Fitting a helical minibinder to a bacterial immunity protein

This site poses a problem of mixed chemistry: a helix crowded with acidic side chains lies beside loops bearing histidines, glycines and a few hydrophobic residues. A binder must compensate for the water it strips from these polar groups. The target is immunity protein 21 of a polymorphic toxin system from Micromonosporaceae. All structures and binding outcomes here are computed predictions, and none comes from an experiment.

Target sequence: MTFAMVDYHGHCETLSDPADAADWFDEQAGTIMSHGGSGQVIRFGRADGATELRVDIDVDVDLAALCWVADGAHAVEFDPVAAITVLESPDTGLITVPASRARVRAATARQAVLEYVTTGQRPTCVTWVRDPDHPDEPG

Starting binder, 89 residues: GLIDEDDLEDLVEEIIEEVERFFLDNLPASRDRSSRVRLMRRINERLQDFLDSYDADEEEAEINQGIIDEYELRIYRVYYVLRAIARRR

The predicted pose of the binder on its target:
């Protein structure tokens, strides 16, 4: 089973195995983006498939938002602390990820990504929450 | 004022040559994640310095940033190819 990482430019890297995925994640998440910071959106899915796990992350602030795209669930590790600013794509530019969504640390986001690229399933290392009165937030 | 795209084109060509030289002349560094991240930081600093050299009002700054973003993709496409080659096992 082969996975892919897609950066905010839409550039796709094939992930050969979990060690390769860890290296790619660490390099991408640590990259200084065109806005001068590390805030970015990184997308993960099956090779040639749609995104299944979306990661909005800023390693300099140590906050991330995880979204399971199929149902819009978001991961929670702690009560809201702060919003982060991430570069989503060249078309949309910088967006604000609210504190209610940026609910995991960077290390937890990394662990979730590695579990996803190992199992092909929604990570179990985090708690997932949906709000029935507030449908999926694409994005 | 609005950026001069001929000057931007020249800068982007210089940056692409720098990226190519980094990967061709410095194989150990090109395989090192920290070194690649520092390269991209330096490149983004050069682009920001170019933008900052223009005394732009709010509307002009927005236009200038849009132009820079289009040229940046050319740099990143070269970088992605060379990075993939350097990381190949």
């Amino acid at each position: 089973m082969t996975f892919a990482m897609v950066d905010y430019h839409g550039h796709c890297e094939t992930l050969s195995d979990p060690a390769d995925a860890a290296d790619w994640f660490d390099e991408q998440a640590g990259t200084i983006m065109s806005h001068g910071g590390s805030g970015q959106v990184i997308r993960f899915g099956r090779a040639d498939g749609a995104t299944e796990l979306r990661v909005d992350i800023d390693v300099d602030v140590d906050l991330a938002a995880l979204c399971w795209v199929a149902d819009g669930a978001h991961a929670v590790e702690f009560d809201p602390v702060a919003a982060i600013t991430v570069l989503e794509s060249p078309d949309t530019g910088l967006i604000t990820v609210p504190a209610s969504r940026a609910r995991v640390r960077a290390a937890t986001a990394r662990q979730a990504v590695l579990e996803y690229v190992t199992t092909g399933q929604r990570p179990t290392c985090v708690t997932w929450v949906r709000d029935p009165d507030h449908p999926d937030e694409p994005g | 004022g609005l950026i001069d795209e001929d000057d931007l084109e020249d800068l982007v060509e210089e940056i692409i040559e720098e990226v190519e030289r980094f990967f061709l002349d410095n194989l150990p560094a090109s395989r090192d994640r920290s070194s690649r991240v520092r390269l991209m930081r330096r490149i983004n600093e050069r682009l920001q310095d170019f933008l900052d050299s223009y005394d732009a009002d709010e509307e002009e700054a927005e236009i200038n940033q849009g132009i820079i973003d289009e040229y940046e993709l050319r740099i990143y496409r070269v970088y992605y190819v060379l990075r993939a080659i350097a990381r190949r096992r």

Each mutant is made from the baseline, the best design so far. Target residues are always marked as such, and all others belong to the binder.

Q: N44 in helix 3 hydrogen-bonds to the backbone of target I32. In helix 4, R83 pairs with target E13 and E27, and R87 with target D20 and E27. Where does N44P/R83H/R87T land relative to the baseline?

A: Far below it in predicted binding, with no reliable bound arrangement. Proline may distort helix 3 while the other substitutions remove salt bridges, but their effects cannot be separated.

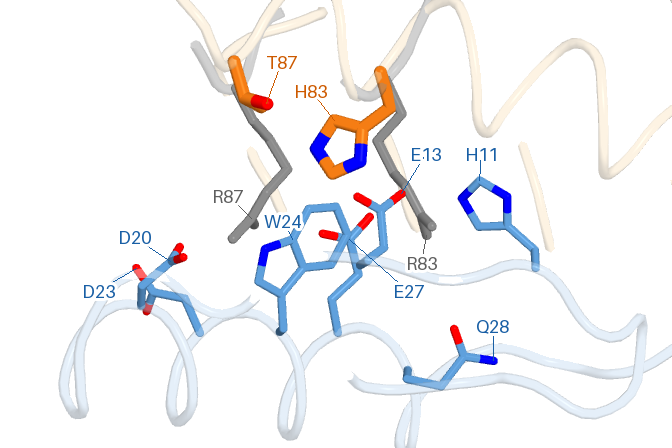
R83H and R87T are overlaid on the earlier pose near target E13, D20, W24 and E27, with old side chains gray, new ones orange and target residues blue. In every panel, a dashed line is a polar contact in that particular model; some don't hold up in repeat predictions, and the text doesn't count them.

Q: R33 in helix 3 lies against target D26 and E27, forming a salt bridge with the former. Is R33L bad news for binding?

A: Yes, predicted binding suffers greatly, and the binder cannot be placed with confidence. A branched hydrocarbon probably makes a poor neighbor for carboxylates that need to stay hydrated.

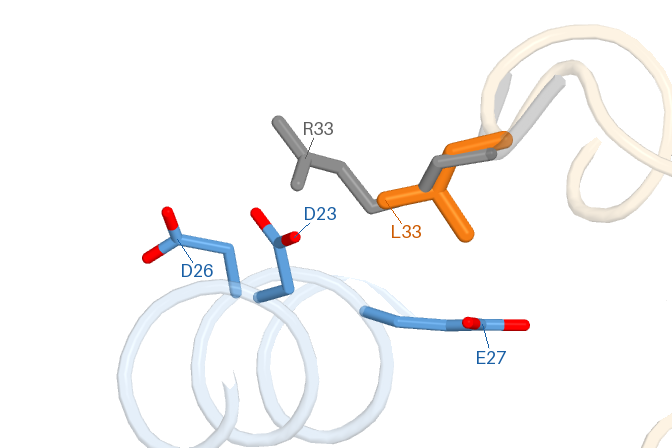
R33L is overlaid on the earlier pose beside target D23, D26 and E27.

Q: N44 contacts target I32 and M33, while Y80 in helix 4 hydrogen-bonds to target D7 and H9. After N44Q/Y80F, does the binder hold more or less tightly?

A: Less tightly, the prediction suggests. Q44 still touches target I32 and F80 touches target H9, but neither keeps its hydrogen bonding. The longer amide, the missing hydroxyl or both could be responsible.

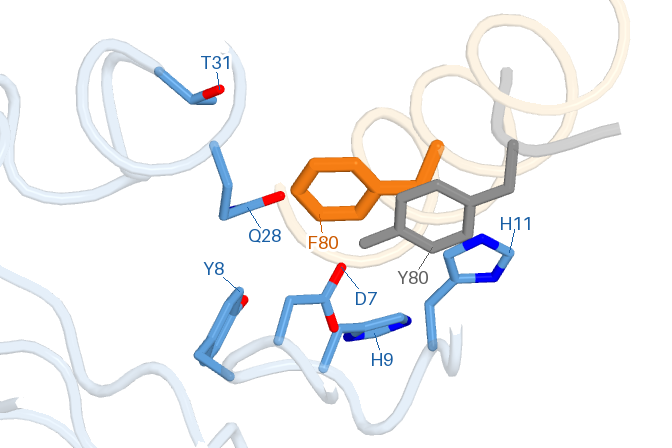
Y80F is shown with target D7, H9 and H11.

Q: Q48 in helix 3 only grazes target S34, and Q65 in helix 4 has no lasting contact. What does Q48R/Q65R do to binding?

A: It greatly enhances predicted binding and becomes the baseline. R48 rests against target H35, which R65 brushes. Longer reach and added positive charge near an acidic target plausibly help, though neither substitution is tested alone.

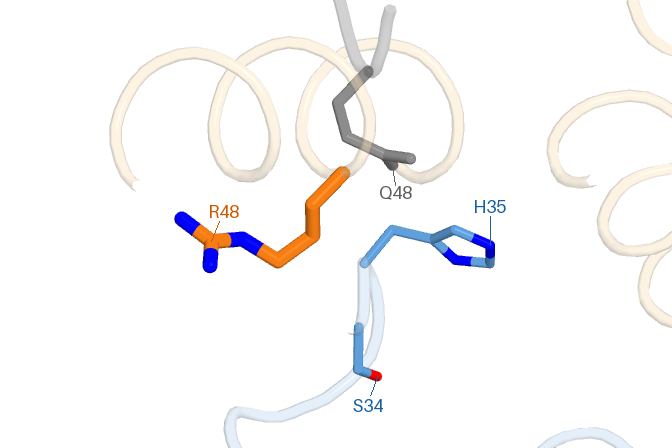
Q48R is shown with target S34 and H35.

Q: R33 now pairs with target D23, while L47 in helix 3 and R65 skim target H35. Where does R33P/L47H/R65K stand against the baseline?

A: Far below it, as modelled. P33 hardly reaches target E27, and H47 and K65 have no regular partners. Proline may disturb the helix, but the other substitutions could share the blame.

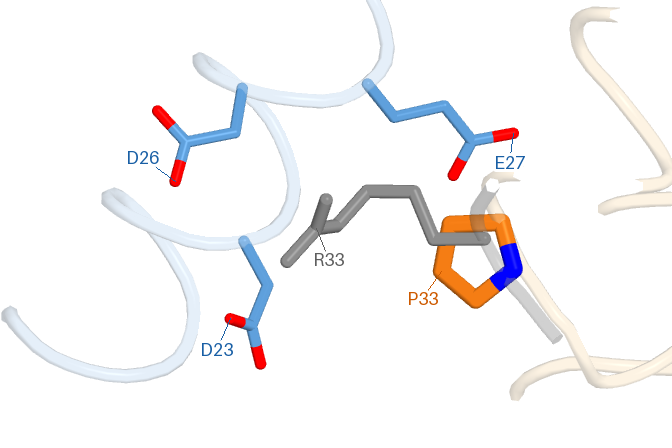
R33P is shown with target D23, D26 and E27.

Q: In helix 3, M40 leans on target T31, while E45 and D52 make no consistent contact. Does M40R/E45R/D52N hurt binding?

A: No, predicted binding rises, and all three substitutions are carried forward. R40 forms a salt bridge with target E27 and hydrogen bonds with target Q28 and T31. R45 and N52 remain unengaged. The R40 network is an attractive explanation, but removing negative charge near an acidic surface may also help from a distance.

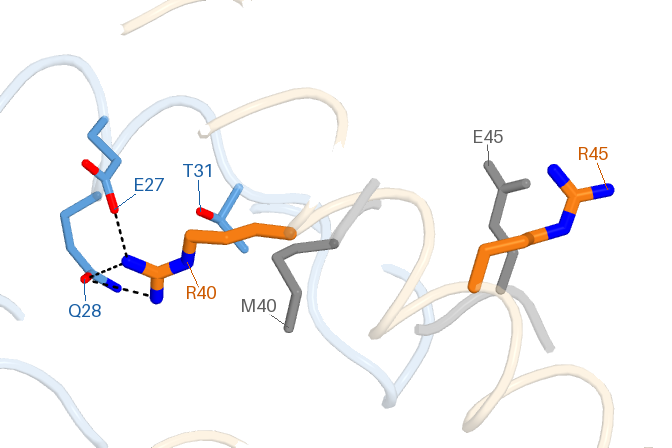
M40R and E45R are shown with target E27, Q28 and T31.

Q: V37 in helix 3 sits against target E27. Is binding stronger or weaker after V37I?

A: Apparently neither: predicted binding is about the same, so valine stays. I37 touches the same residue, suggesting that the extra carbon fits but adds little.

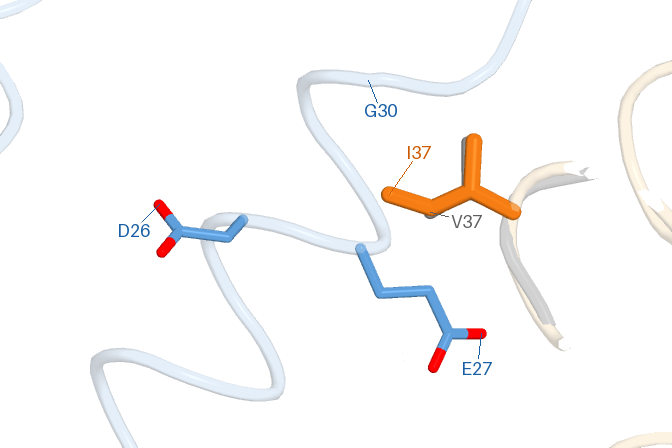
V37I is shown with target D26, E27 and G30.

Q: Y79 in helix 4 hydrogen-bonds to target E27. How does Y79K affect binding?

A: It severely impairs modelled binding. K79 makes a salt bridge with target E27, but the binder shifts and R33 loses target D23 and D26. The tyrosine may help set the docking geometry in a way that a flexible lysine cannot.

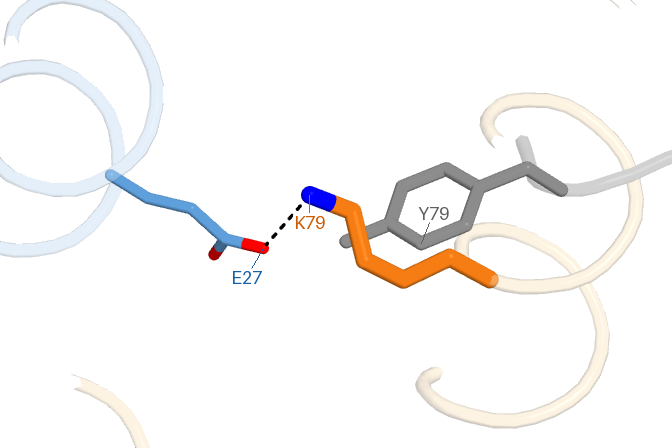
Y79K is shown with target E27.

Q: N44 bonds to the backbone of target I32 and nestles against target M33 and S34. Where does N44H fall relative to the baseline?

A: Below it in the prediction. H44 keeps the backbone bond and adds hydrogen bonding to target S34, so the contacts do not explain the loss. The ring may fit this loop less comfortably than a small amide.

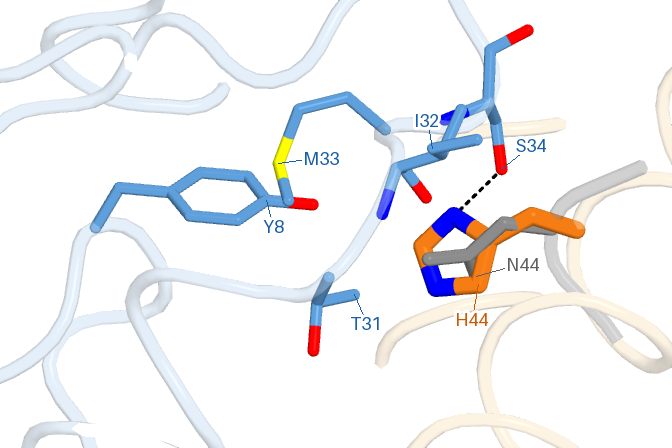
N44H is shown with target T31, I32, M33 and S34.

Q: L73 in helix 4 touches target H9, while R87 now pairs with target D20 and D23 and lies on target W24. Is L73F/R87A bad for binding?

A: Yes, computed binding drops sharply. F73 still meets target H9, whereas A87 loses touch with the target. The missing salt bridges are the likelier cause, although a cost from the larger F73 cannot be excluded.

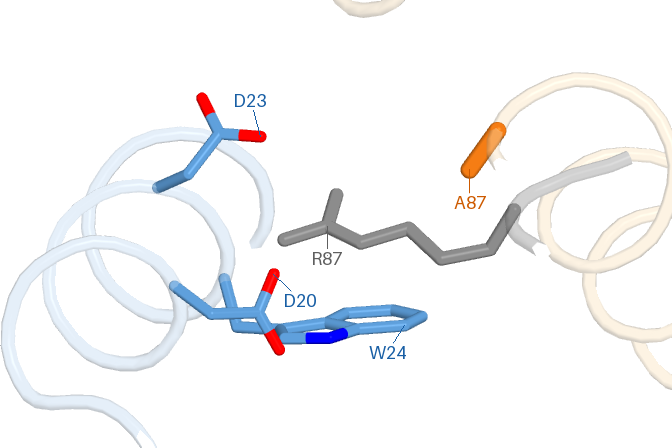
R87A is shown with target D20, D23 and W24.

Q: R36 in helix 3 pairs with target D23 and E27, R48 lies along target S34 and G36, and D69 in helix 4 touches target P90. Does R36L/R48W/D69N tighten or loosen the grip?

A: It is expected to loosen it greatly. L36 disengages, although W48 meets target I32, H35 and G36, and N69 hydrogen-bonds to target S34. Lost charge pairing may outweigh these additions, but no single cause is isolated.

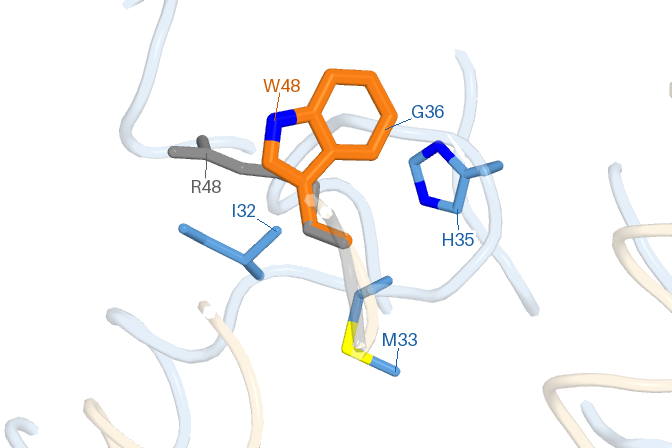
R48W is shown with target I32, H35 and G36, with the old binder overlaid on the new pose.

Q: E20 in helix 1 has no stable contact, R40 engages target E27, Q28 and T31, and R83 bridges target E13 and E27. What does E20V/R40I/R83F do to binding?

A: It badly impairs predicted binding, leaving no dependable pose. Hydrophobic replacements at 40 and 83 would leave target E27 short of charged partners, a plausible reason for the combined effect.

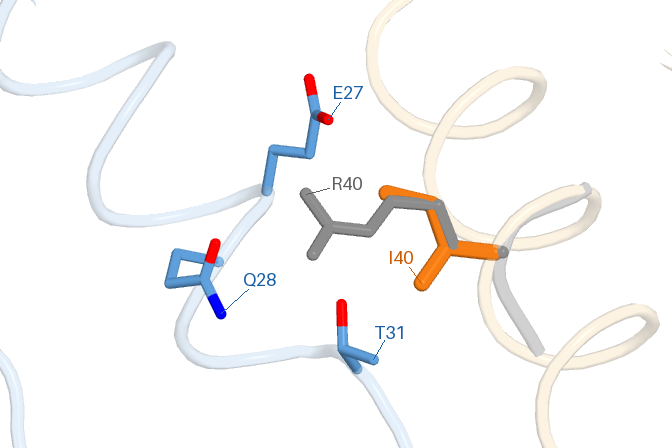
R40I is overlaid on the earlier pose beside target E27, Q28 and T31.

Q: R41 in helix 3 bonds to the backbone of target G30 and covers target I32, while L47 touches target S34. Where does R41A/L47Y land?

A: Below the baseline, as computed. A41 still touches target I32 but its side chain cannot hydrogen-bond, and Y47 finds no lasting partner. Either substitution could loosen the hold on this loop, where R48 and R65 also lose contacts.

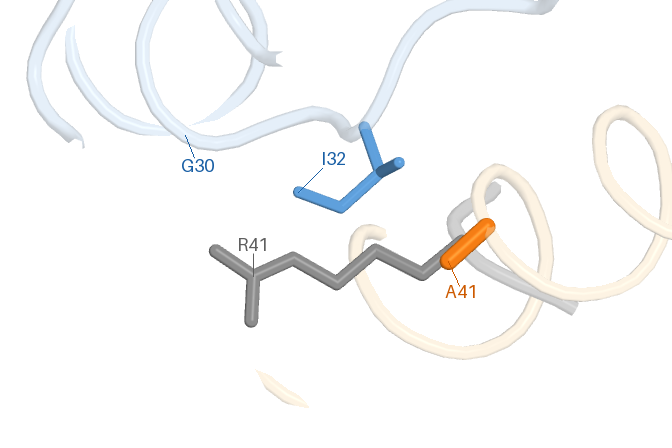
R41A is shown with target G30 and I32.

Q: R33, V37 and R40 all lie against target E27, with salt bridges from R40 to that residue and from R33 to target D23. Is R33V/V37I/R40I harmful?

A: Yes, predicted binding suffers heavily. V33 only grazes the acids, while I37 and I40 touch target E27 without offsetting its charge. Since V37I alone is neutral, the loss probably comes from position 33, position 40 or both.

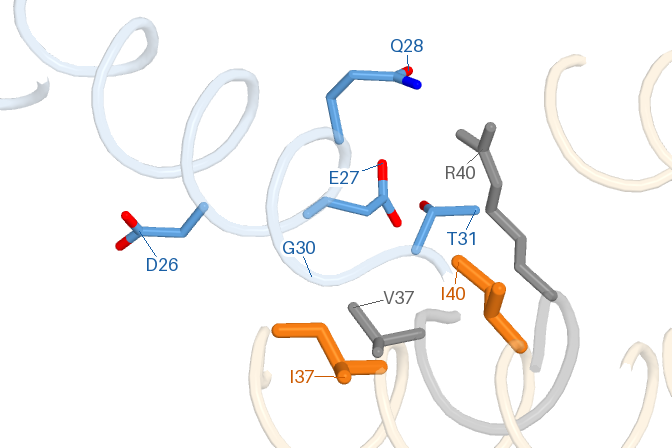
R40I and V37I are shown with target E27, Q28, G30 and T31.

Q: R36 forms salt bridges with target D23 and E27. After R36Q, does the binder hold more or less firmly?

A: Much less firmly, by prediction. Q36 makes no persistent contact, and neighboring R33 and R40 lose packing against target E27. Polarity alone seems insufficient here without arginine's charge and reach.

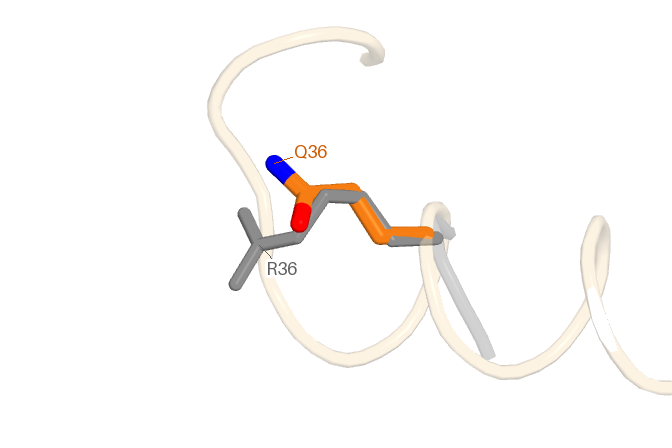
R36Q is shown with the old binder overlaid on the new pose and no target residue near enough to draw.

Q: E72 in helix 4 hydrogen-bonds to target H9 and S34. What is the effect of E72T?

A: It strongly impairs computed binding. T72 merely brushes target Y8 and H9, and both N44 and R48 lose their packing against target S34. Glutamate appears to link two target loops across a gap that threonine cannot span.

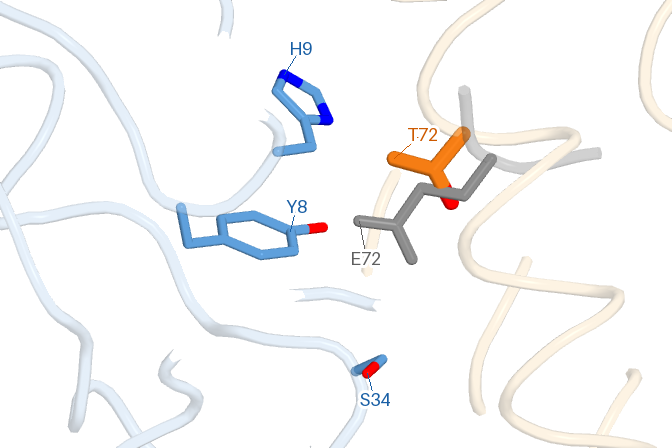
E72T is shown with target Y8, H9 and S34.

Q: R48 rests on target S34 and G36, Y76 in helix 4 touches target H9, and Y79 bonds to target E27. How does R48K/Y76N/Y79I compare with the baseline?

A: It falls far below in predicted binding, and no convincing complex emerges. Losing the aromatic surfaces and the Y79 hydroxyl may matter, but each substitution's share is unknown.

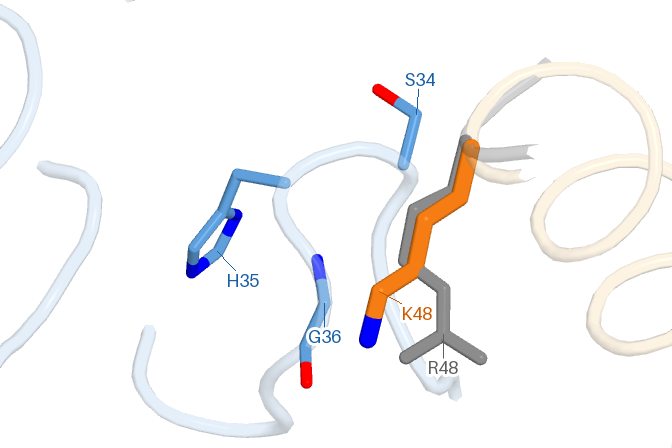
R48K is overlaid on the earlier pose beside target S34, H35 and G36.

Q: D69 sits against target P90. Is D69N alone bad news?

A: No, it is predicted to be about neutral, and aspartate stays. The similarly shaped N69 keeps that contact, so the charge seems dispensable. This also points toward position 36 or 48 as the trouble in R36L/R48W/D69N.

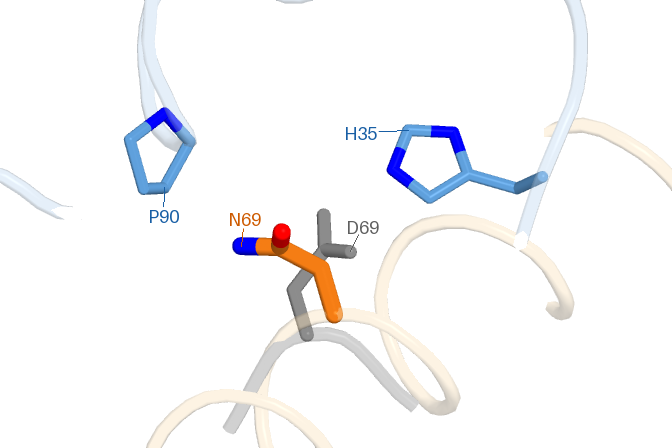
D69N is shown with target H35 and P90.

Q: R33 pairs with target D23 and lies along target D26 and E27. After R33E, is binding tighter or weaker?

A: Tighter, the prediction suggests, and the substitution is kept. E33 still lies along target D26 and E27, despite the like charge of the nearby aspartate, so its own contacts do not explain the gain. Elsewhere, R41 gains a salt bridge with target D60 and R48 bonds to the backbone of target M33. Glutamate may ease repulsion within the arginine-rich helix while staying hydrated, as leucine cannot.

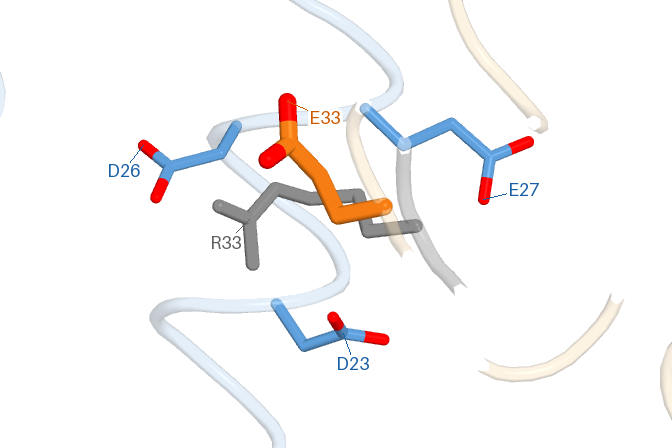
R33E is shown with target D23, D26 and E27.

The best design overall carries R33E/M40R/E45R/Q48R/D52N/Q65R. It has a confidently modelled interface and is predicted to bind far better than the starting binder.

Final sequence: GLIDEDDLEDLVEEIIEEVERFFLDNLPASRDESSRVRLRRRINRRLRDFLNSYDADEEEAEINRGIIDEYELRIYRVYYVLRAIARRR

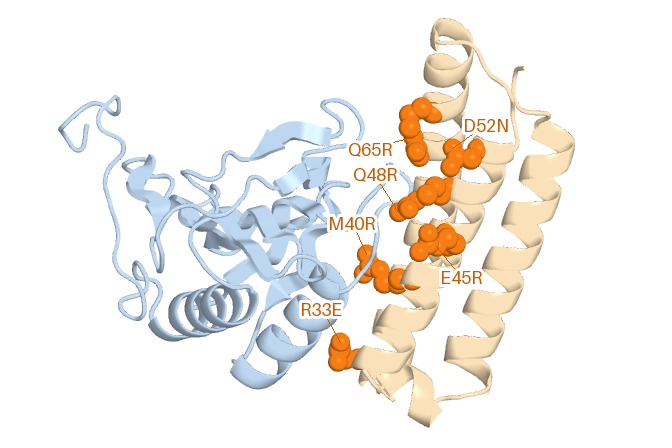
The final complex shows the target in pale blue and the binder in pale orange, with side chains that differ from the start as orange spheres.

The predictions favor a binder that meets the target's acids with well-placed arginines. R36 and R40 from helix 3 and R83 from helix 4 converge on target E27, while R87 pairs with target D20 and D23. The evidence is cleanest for R36, since the others change only alongside further substitutions. Tyrosine is preferred to lysine at 79, even though lysine offers a salt bridge.

At the target's loops, the predictions favor hydrogen-bonding side chains of suitable length: a compact asparagine at 44 and a glutamate at 72 that reaches target H9 and S34. Combined substitutions also support arginines at 41, 48 and 65 and tyrosine at 80. Positions 37 and 69 tolerate the conservative changes tried.

The modelled outcomes argue against hydrophobic replacements for the arginines facing the acids, against shortening side chains that span target residues, and probably against proline in helix 3. Charge must still be judged position by position: at 33, glutamate is favored over arginine even beside the target's acidic helix.